# Side-chain substitutions in a minibinder against KhtT

The target is the K(+)/H(+) antiporter subunit KhtT from Actinomycetes.

Target sequence: MSDVGIRIEKVDLPGIGFRHDLVTEGGRRISVVSHRDGERDLGVFDEDDPDACRDTIPLNDDEAAALADVLGTSVMMSRLTSLSDETAGLFTEQIALPTDSPFLNHPLGDTKARTRTHSSIVAIVRDGQLIPSPTPAEVLRAGDVIVAVGTRRGLDGVARLLAHGPD

Starting binder: SKEEKKEEKKEFKENLKLVRKKKKKARKKYQKANKRLKKLEEKYGNSDDPIAKAFMDILKLLLKQKEAKMAVLDAFERILKEMLEELQ

The predicted pose of the binder on its target:
Amino acid sequence: MSDVGIRIEKVDLPGIGFRHDLVTEGGRRISVVSHRDGERDLGVFDEDDPDACRDTIPLNDDEAAALADVLGTSVMMSRLTSLSDETAGLFTEQIALPTDSPFLNHPLGDTKARTRTHSSIVAIVRDGQLIPSPTPAEVLRAGDVIVAVGTRRGLDGVARLLAHGPD
Amino acid sequence: SKEEKKEEKKEFKENLKLVRKKKKKARKKYQKANKRLKKLEEKYGNSDDPIAKAFMDILKLLLKQKEAKMAVLDAFERILKEMLEELQ
């Protein structure tokens, strides 16, 4: 079994919990101390001395789960779309802004999506970043992914609206 | 039919209650996370350490995820309320 590459080591901390250690390919040591109550301490170590902890950042259980989601970029949007599983008839959907959309380079408010489709645009994903609750003044750009909430019919309407305009 | 509208109305009211409960929980989680981020910004906000800055940026991104969850739940509530009004 090879020790080459990335691995996670676990160290028991009697009376406290346990610690997981990761050494990045850049040589930086990152530690997570997991306490019995679900709290976590994220430790950062010096490049020059991997045994010298510079500081710790406490994370609760929800923050640790959310950090894992952010680090796994595709998981962030999966969590938003899973909200529809518990609200019958309503969905959260990602709709890529078509390259020939009549709304490209226009404010989001020009779509009037809520009035026209009974759906709400709740976020934009741009360059891998989440823009929650965009204002009507937010200008739509090439490569944007529109996150919308609505019924199946409403979301089909948003897709048609973004592709062809209000007709 | 009137009977179908009555059953549909009951479902929307039940879903509305569920969404409101989830909104309350999501708002509390957001407020707790925001308060914790503000506390950490006070301790590390003026740090020149690139590692501390990277961790602060990650925490800010996590807060944006909580904002998006609240925006989704707000939208669910608004749409359900509109559907109930249409059923009269």

All structures and changes in binding described here are computational predictions, unconfirmed by measurement.

1. The starting binder, the first template, receives Asp49Thr, Ala71Ile, Phe76Lys and Arg78Ala. Loop residue Asp49 pairs with target Arg54. In helix 2, Ala71 grazes target Val122, Phe76 packs against target Leu83, Thr87, Leu90 and Val149, and Arg78 hydrogen-bonds to target Ser120. The mutant is predicted to impair binding. Thr49 bonds to target Asp55, Ile71 packs against target Val122 and Pro132, and Lys76 pairs with target Asp85, but these gains apparently do not repay the lost interactions.

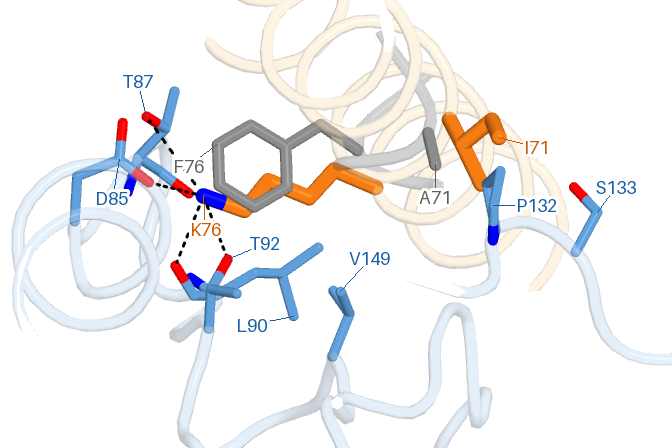
Phe76Lys and Ala71Ile near target Asp85, Leu90 and Pro132, with old side chains gray, new ones orange and target residues blue. These views use one predicted model apiece and draw its polar contacts as dashes; the text goes by what most predictions agree on, which may be fewer bonds.

2. Arg36Phe and Ala71Val come next. Arg36, in helix 1, forms a salt bridge with target Glu63 and bonds to the backbone of target Pro58. The calculation strongly disfavors the pair and finds no reliable complex. Phenylalanine can make neither polar interaction, although the valine may also contribute.

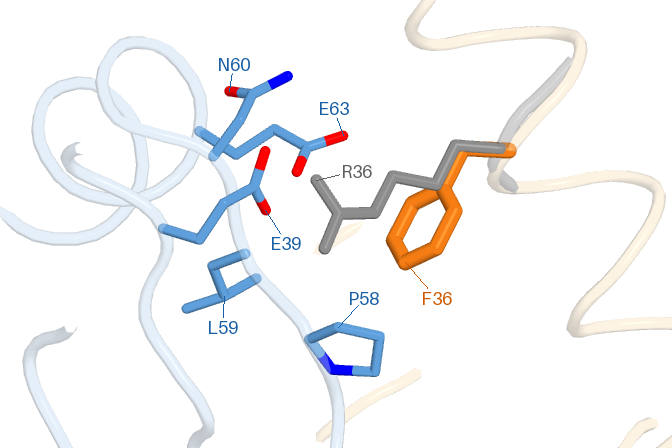
Arg36Phe, overlaid on the template's pose, near target Pro58 and Glu63.

3. Gln65Asn and Ala75Ile alter helix 2 residues that rest on target Met76 and Val149, respectively. They are expected to hurt badly, and the binder's placement becomes uncertain. Asparagine may be too short to reach the methionine, or isoleucine too bulky for the alanine's space.

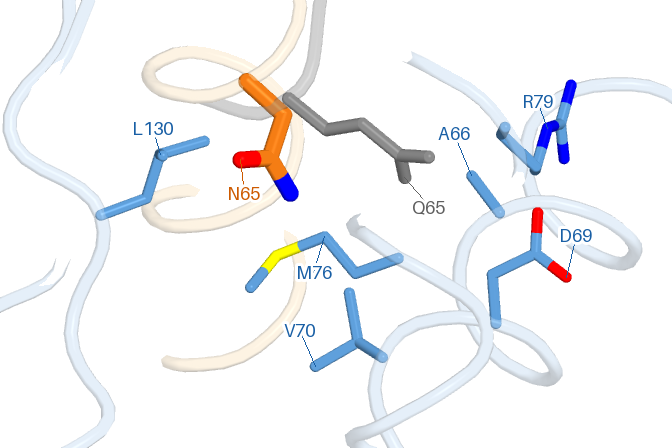
Gln65Asn, overlaid on the template's pose, near target Asp69 and Met76.

4. Lys69His and Ile79Leu replace a lysine lying against target Leu83 and an isoleucine against target Leu90 and Val149. The change is predicted to be neutral, and the template stays. His69 makes only glancing contact, while Leu79 keeps both partners, suggesting that this hydrophobic patch accepts either isomer.

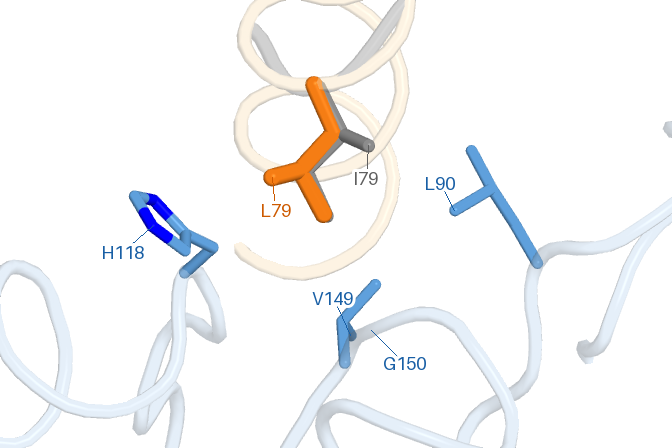
Ile79Leu beside target Leu90 and Val149.

5. Glu67Gln, Ala71Pro, Arg78Lys and Glu86Lys all fall in helix 2. Glu67 touches target Pro132, Ala71 lies near target Val122, Arg78 bonds to target Ser120, and Glu86 has no steady partner. The mutant is predicted to be highly deleterious, with no dependable docking. Proline is a plausible cause, since it interrupts helical hydrogen bonding amid the contact face.

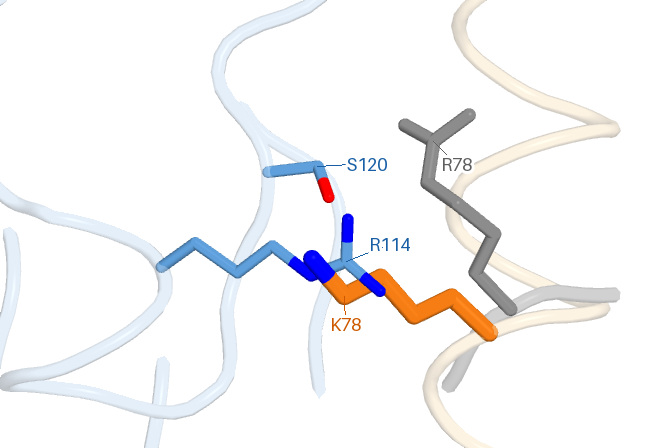
Arg78Lys, overlaid on the template's pose, near target Arg114 and Ser120.

6. Glu67His changes the residue on target Pro132, and Leu73Arg one without a regular contact. Together they are predicted to improve binding, and this mutant becomes the template. His67 keeps the proline contact and adds a hydrogen bond to target Ser133, whereas Arg73 only brushes target Leu83. A ring that can both pack and hydrogen-bond probably suits this site, though the substitutions are not tested separately.

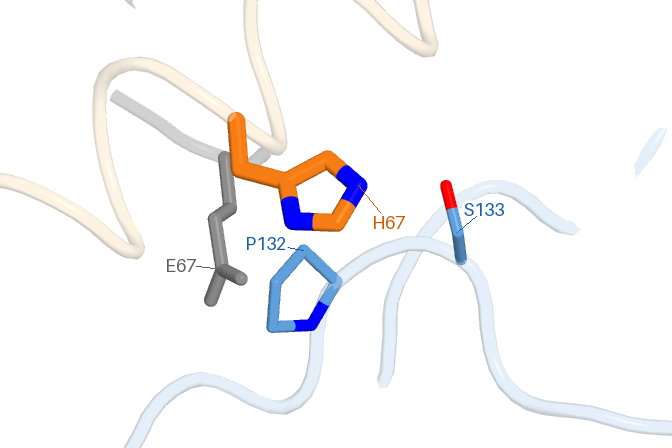
Glu67His beside target Pro132 and Ser133.

7. Ala68Tyr and Ala71Phe put aromatic rings on neighboring helical turns. Ala68 lies close to target Leu80 and Leu130, and Ala71 sits on target Val122. A large loss of binding is predicted, and no convincing complex emerges. The helix probably approaches the target too closely here to accommodate both rings.

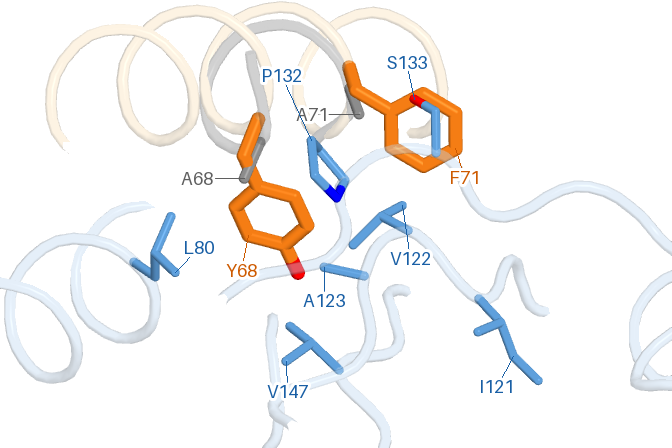
Ala68Tyr and Ala71Phe, overlaid on the template's pose, near target Leu80, Val122 and Pro132.

8. This mutant combines Val19Tyr, Lys64Arg, Arg73Pro and Arg78Lys. Val19 and Arg73 skim target Thr87 and Leu83, respectively, Lys64 lies on target Pro132, and Arg78 bonds to target Ser120. It is strongly disfavored by the calculation. The binder shifts, with Tyr19 bonding to target Asp85 and Arg64 to target Gln129. Lys78 loses the serine bond yet remains near the like-charged target Arg114, and Pro73 probably distorts helix 2.

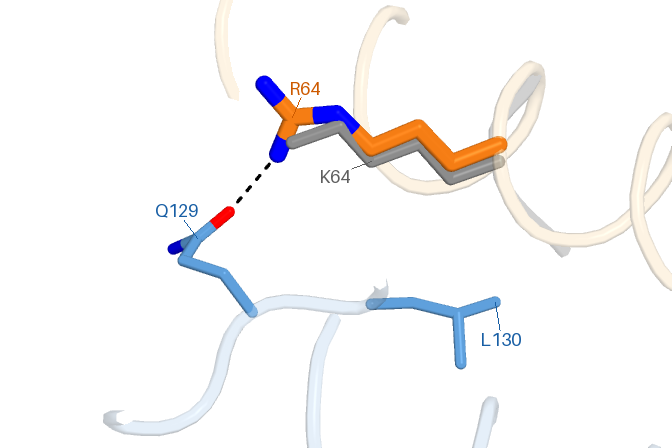
Lys64Arg near target Gln129 and Leu130.

9. Glu14Ala, Arg36Ala, Phe55Glu and His67Ala are made together. Glu14 has no steady partner, but Arg36 pairs with target Glu63, Phe55 packs against target Leu42 and Ile57, and His67 bonds to target Ser133. The set is expected to hurt. The binder moves, Ala36 and Glu55 lose contact, and Ala67 retains only target Pro132. Shedding polar bonds and placing a charge at a hydrophobic contact could each be costly.

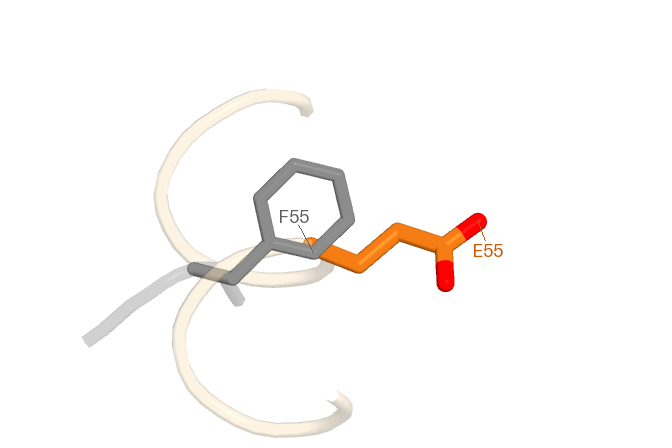
Phe55Glu, with no target residue close enough to be drawn.

10. Asp49Glu, Phe76Tyr, Arg78Tyr and Ile79Val affect the salt bridge to target Arg54, the bond to target Ser120, and the packing of Phe76 and Ile79 on target Leu90 and Val149. The calculation disfavors this mutant. Tyr76 adds hydrogen bonds to target Thr92 and the Leu83 backbone. However, the salt bridge and serine bond disappear, and the shorter Val79 misses target Val149, losses that may outweigh the gain.

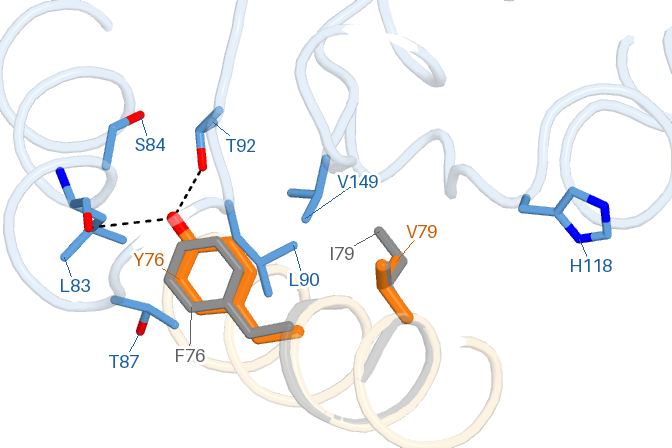
Phe76Tyr and Ile79Val near target Leu83, Leu90, Thr92 and Val149.

11. Lys22Leu, Val72Ile and Leu80Ser replace a lysine now without steady contact, a valine on target Leu83 and Val149, and a leucine on target Leu90. Binding is predicted to be impaired. Ile72 trades target Leu83 for Leu80, Thr92 and Val122, while Ser80 scarcely reaches target Leu90. Lost hydrophobic cover over that leucine is one possible explanation.

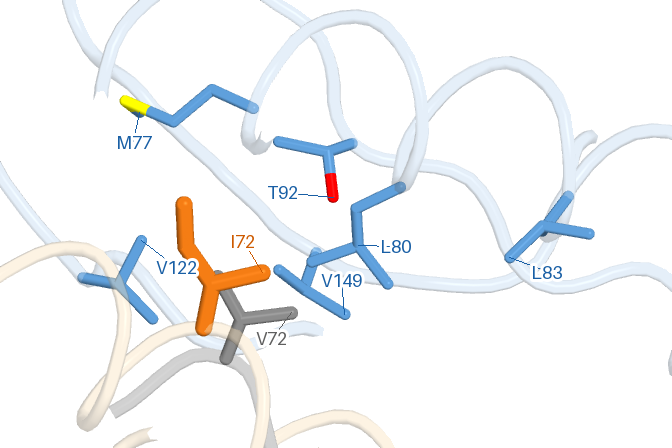
Val72Ile among target Leu80, Leu83, Thr92, Val122 and Val149.

12. Asn15His and Gln65His change a helix 1 residue at the edge of target Ala88 and the helix 2 residue on target Met76. The pair is predicted to impair binding severely. No trustworthy complex is obtained, so contacts cannot show which histidine is poorly tolerated, or why.

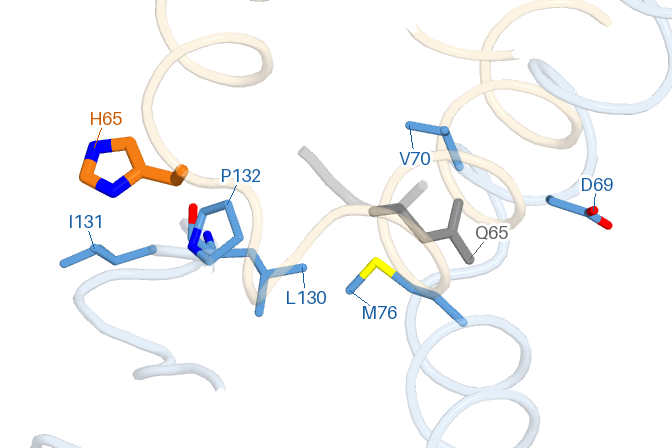
Gln65His, overlaid on the template's pose, near target Asp69 and Met76.

13. Lys22Gln, Tyr44Trp, Asp49Glu and Arg73Tyr are introduced. Lys22 is unpartnered, Tyr44 grazes target residues 55 to 57, Asp49 pairs with target Arg54, and Arg73 brushes target Leu83. Little change in binding is expected, and the template is kept. Trp44 and Glu49 make no steady contacts, and binder Gln65 picks up target Arg79. The Arg54 salt bridge thus seems dispensable.

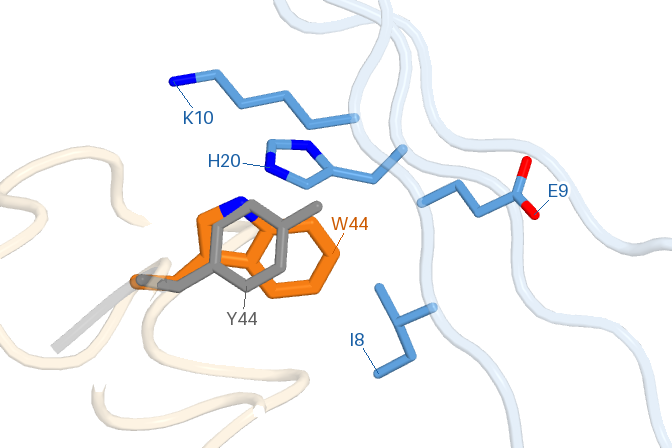
Tyr44Trp near target Ile8, Lys10 and His20.

14. Pro50Gly, Gln65Tyr and Phe76Gln alter an unpartnered residue early in helix 2, the contact with target Met76, and the ring on target Leu90 and Val149. The combination is predicted to be beneficial and is carried forward. In a shifted pose, Tyr65 spreads across target Met76, Arg79 and Leu80. Gln76 still touches target Leu90 and, along with binder Arg73, bonds to the backbone of target Leu83. Tyrosine's broad face may supply packing that asparagine and histidine could not, but its effect is not isolated.

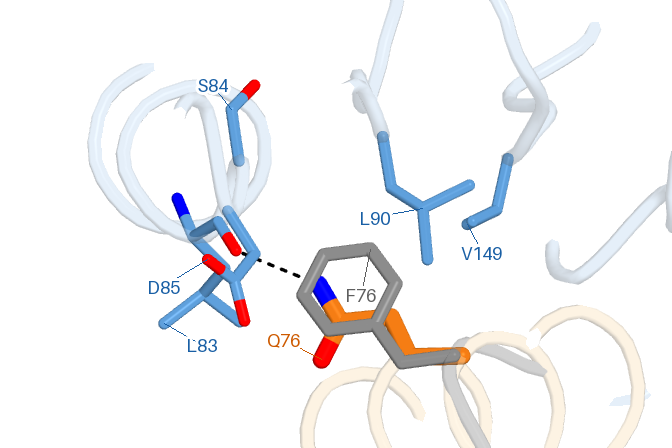
Phe76Gln near target Leu83, Leu90 and Val149.

15. Glu11Tyr, Ile51Glu, Asp57Arg and Leu61Asn follow. Of the old residues, only Leu61 reaches the target, lightly touching its Met76 and Gln129. These substitutions are expected to help, and they enter the template. The binder shifts again and loses the Arg73 backbone bond. Tyr11 packs on target Ala88, Arg57 packs on target Ala65, Asn61 hydrogen-bonds to target Asp69, and Glu51 grazes target Phe18. Engaging idle positions, and removing a negative charge near an acidic target helix, may account for the gain.

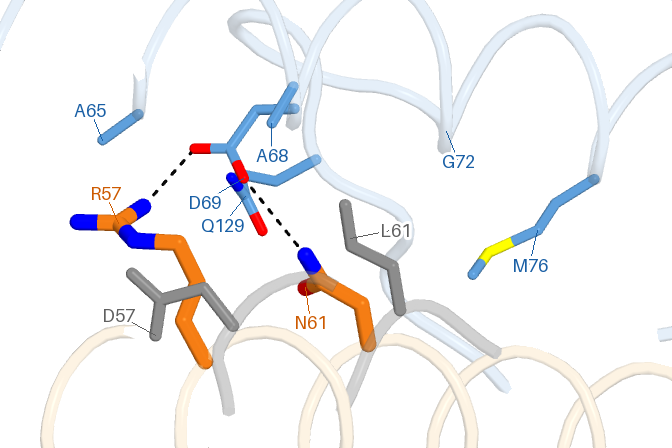
Leu61Asn and Asp57Arg near target Ala65 and Asp69.

16. The next mutant carries Val19Ile, Gln76Trp, Arg78Gln and Ile79Thr. Val19 is unpartnered, Gln76 and Ile79 touch target Leu90, Ile79 also meets target Val149, and Arg78 bonds to target Ser120. The outcome is predicted to be deleterious. Trp76 spreads over target residues 83 to 85, and Thr79 bonds to target Arg114. Yet the Ser120 and Val149 contacts of positions 78 and 79 vanish, as does packing by binder Tyr11 and Leu80, which probably offsets those gains.

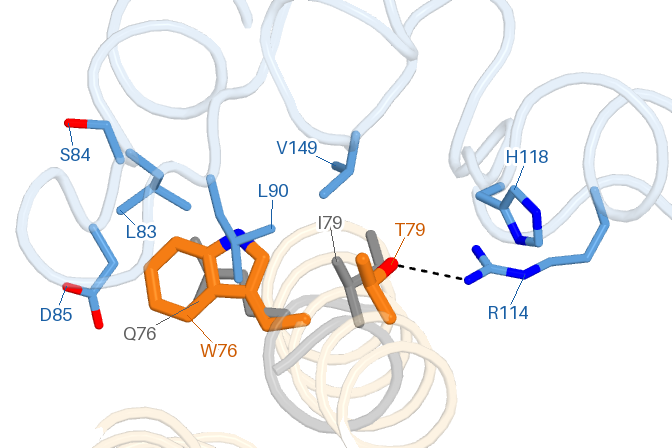
Gln76Trp and Ile79Thr near target Leu83, Leu90, Arg114 and Val149.

17. Glu51Phe, Ala71Gly, Ala75Phe and Leu80Tyr replace residues next to target Phe18, Val122, Val149 and Leu90, respectively. They are expected to hurt greatly, leaving the binder without a well-defined position. Phe75 may crowd the target, as suspected for Ile75, and glycine may loosen the helix.

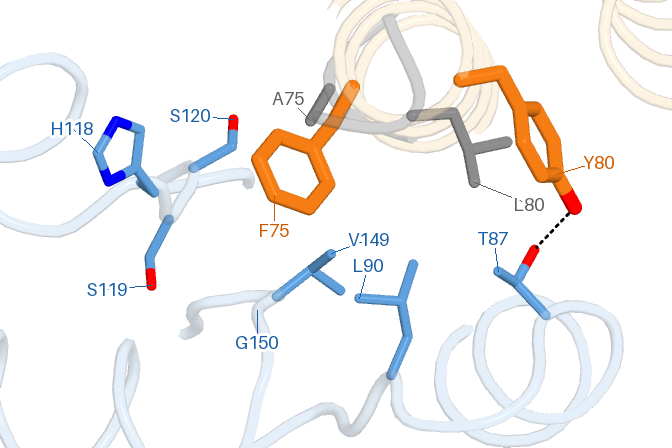
Ala75Phe and Leu80Tyr near target Leu90, Ser120 and Val149.

18. Gln31Leu, Lys66Glu and Asp74Ala alter residues with no steady target contact. The mutant is predicted to be neutral, so the template stands. Binder Arg73 settles against target Leu83, but the new side chains remain unengaged, which probably explains their small effect.

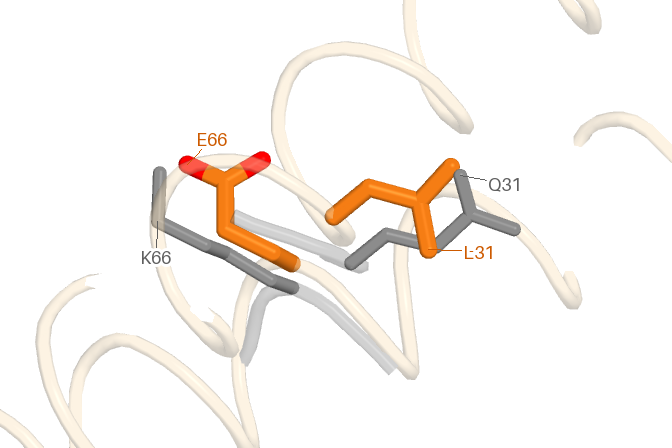
Gln31Leu and Lys66Glu, with no target residue close enough to be drawn.

The best design is mutant 15, which also carries the substitutions of mutants 6 and 14. Its interface is modelled with confidence, and it is predicted to bind far better than the starting binder.

Final binder: SKEEKKEEKKYFKENLKLVRKKKKKARKKYQKANKRLKKLEEKYGNSDDGEAKAFMRILKNLLKYKHAKMAVRDAQERILKEMLEELQ

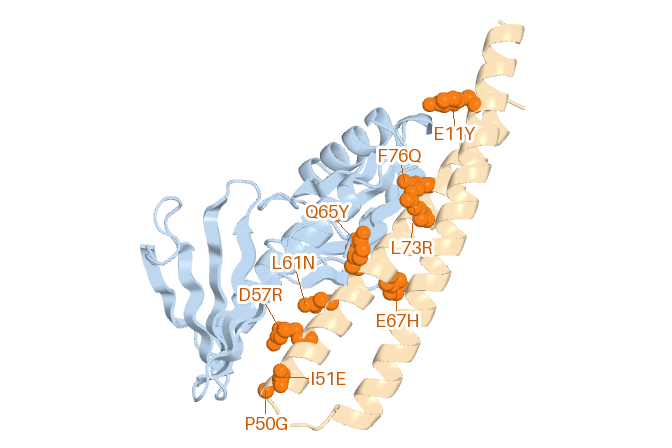
The final complex, with the target pale blue, the binder pale orange and side chains that differ from the start as orange spheres.

The predictions favor an interface carried by helix 2, with a hydrophobic center. Binder Ala68, Ala71 and Ala75 fit closely against target Leu80, Val122 and Val149. Val72, Ile79 (or leucine) and Leu80 of the binder cover the target's Leu83, Leu90 and Val149, and Tyr65 lies across its Met76, Arg79 and Leu80.

Around this center, the calculation favors hydrogen bonds from binder Asn61, Lys64, His67 and Arg78 to target Asp69, Gln129, Ser133 and Ser120, respectively. Binder Tyr11, Arg57 and Gln76 add packing at the edges. Arg78 appears worth keeping despite the nearby target Arg114, since every replacement occurs in a disfavored mutant.

The predictions argue against proline within the contact face of helix 2, bulky residues at its three close-fitting alanines, and small polar residues at binder positions 79 and 80. Because every mutant combines substitutions, these preferences for individual positions remain inferences.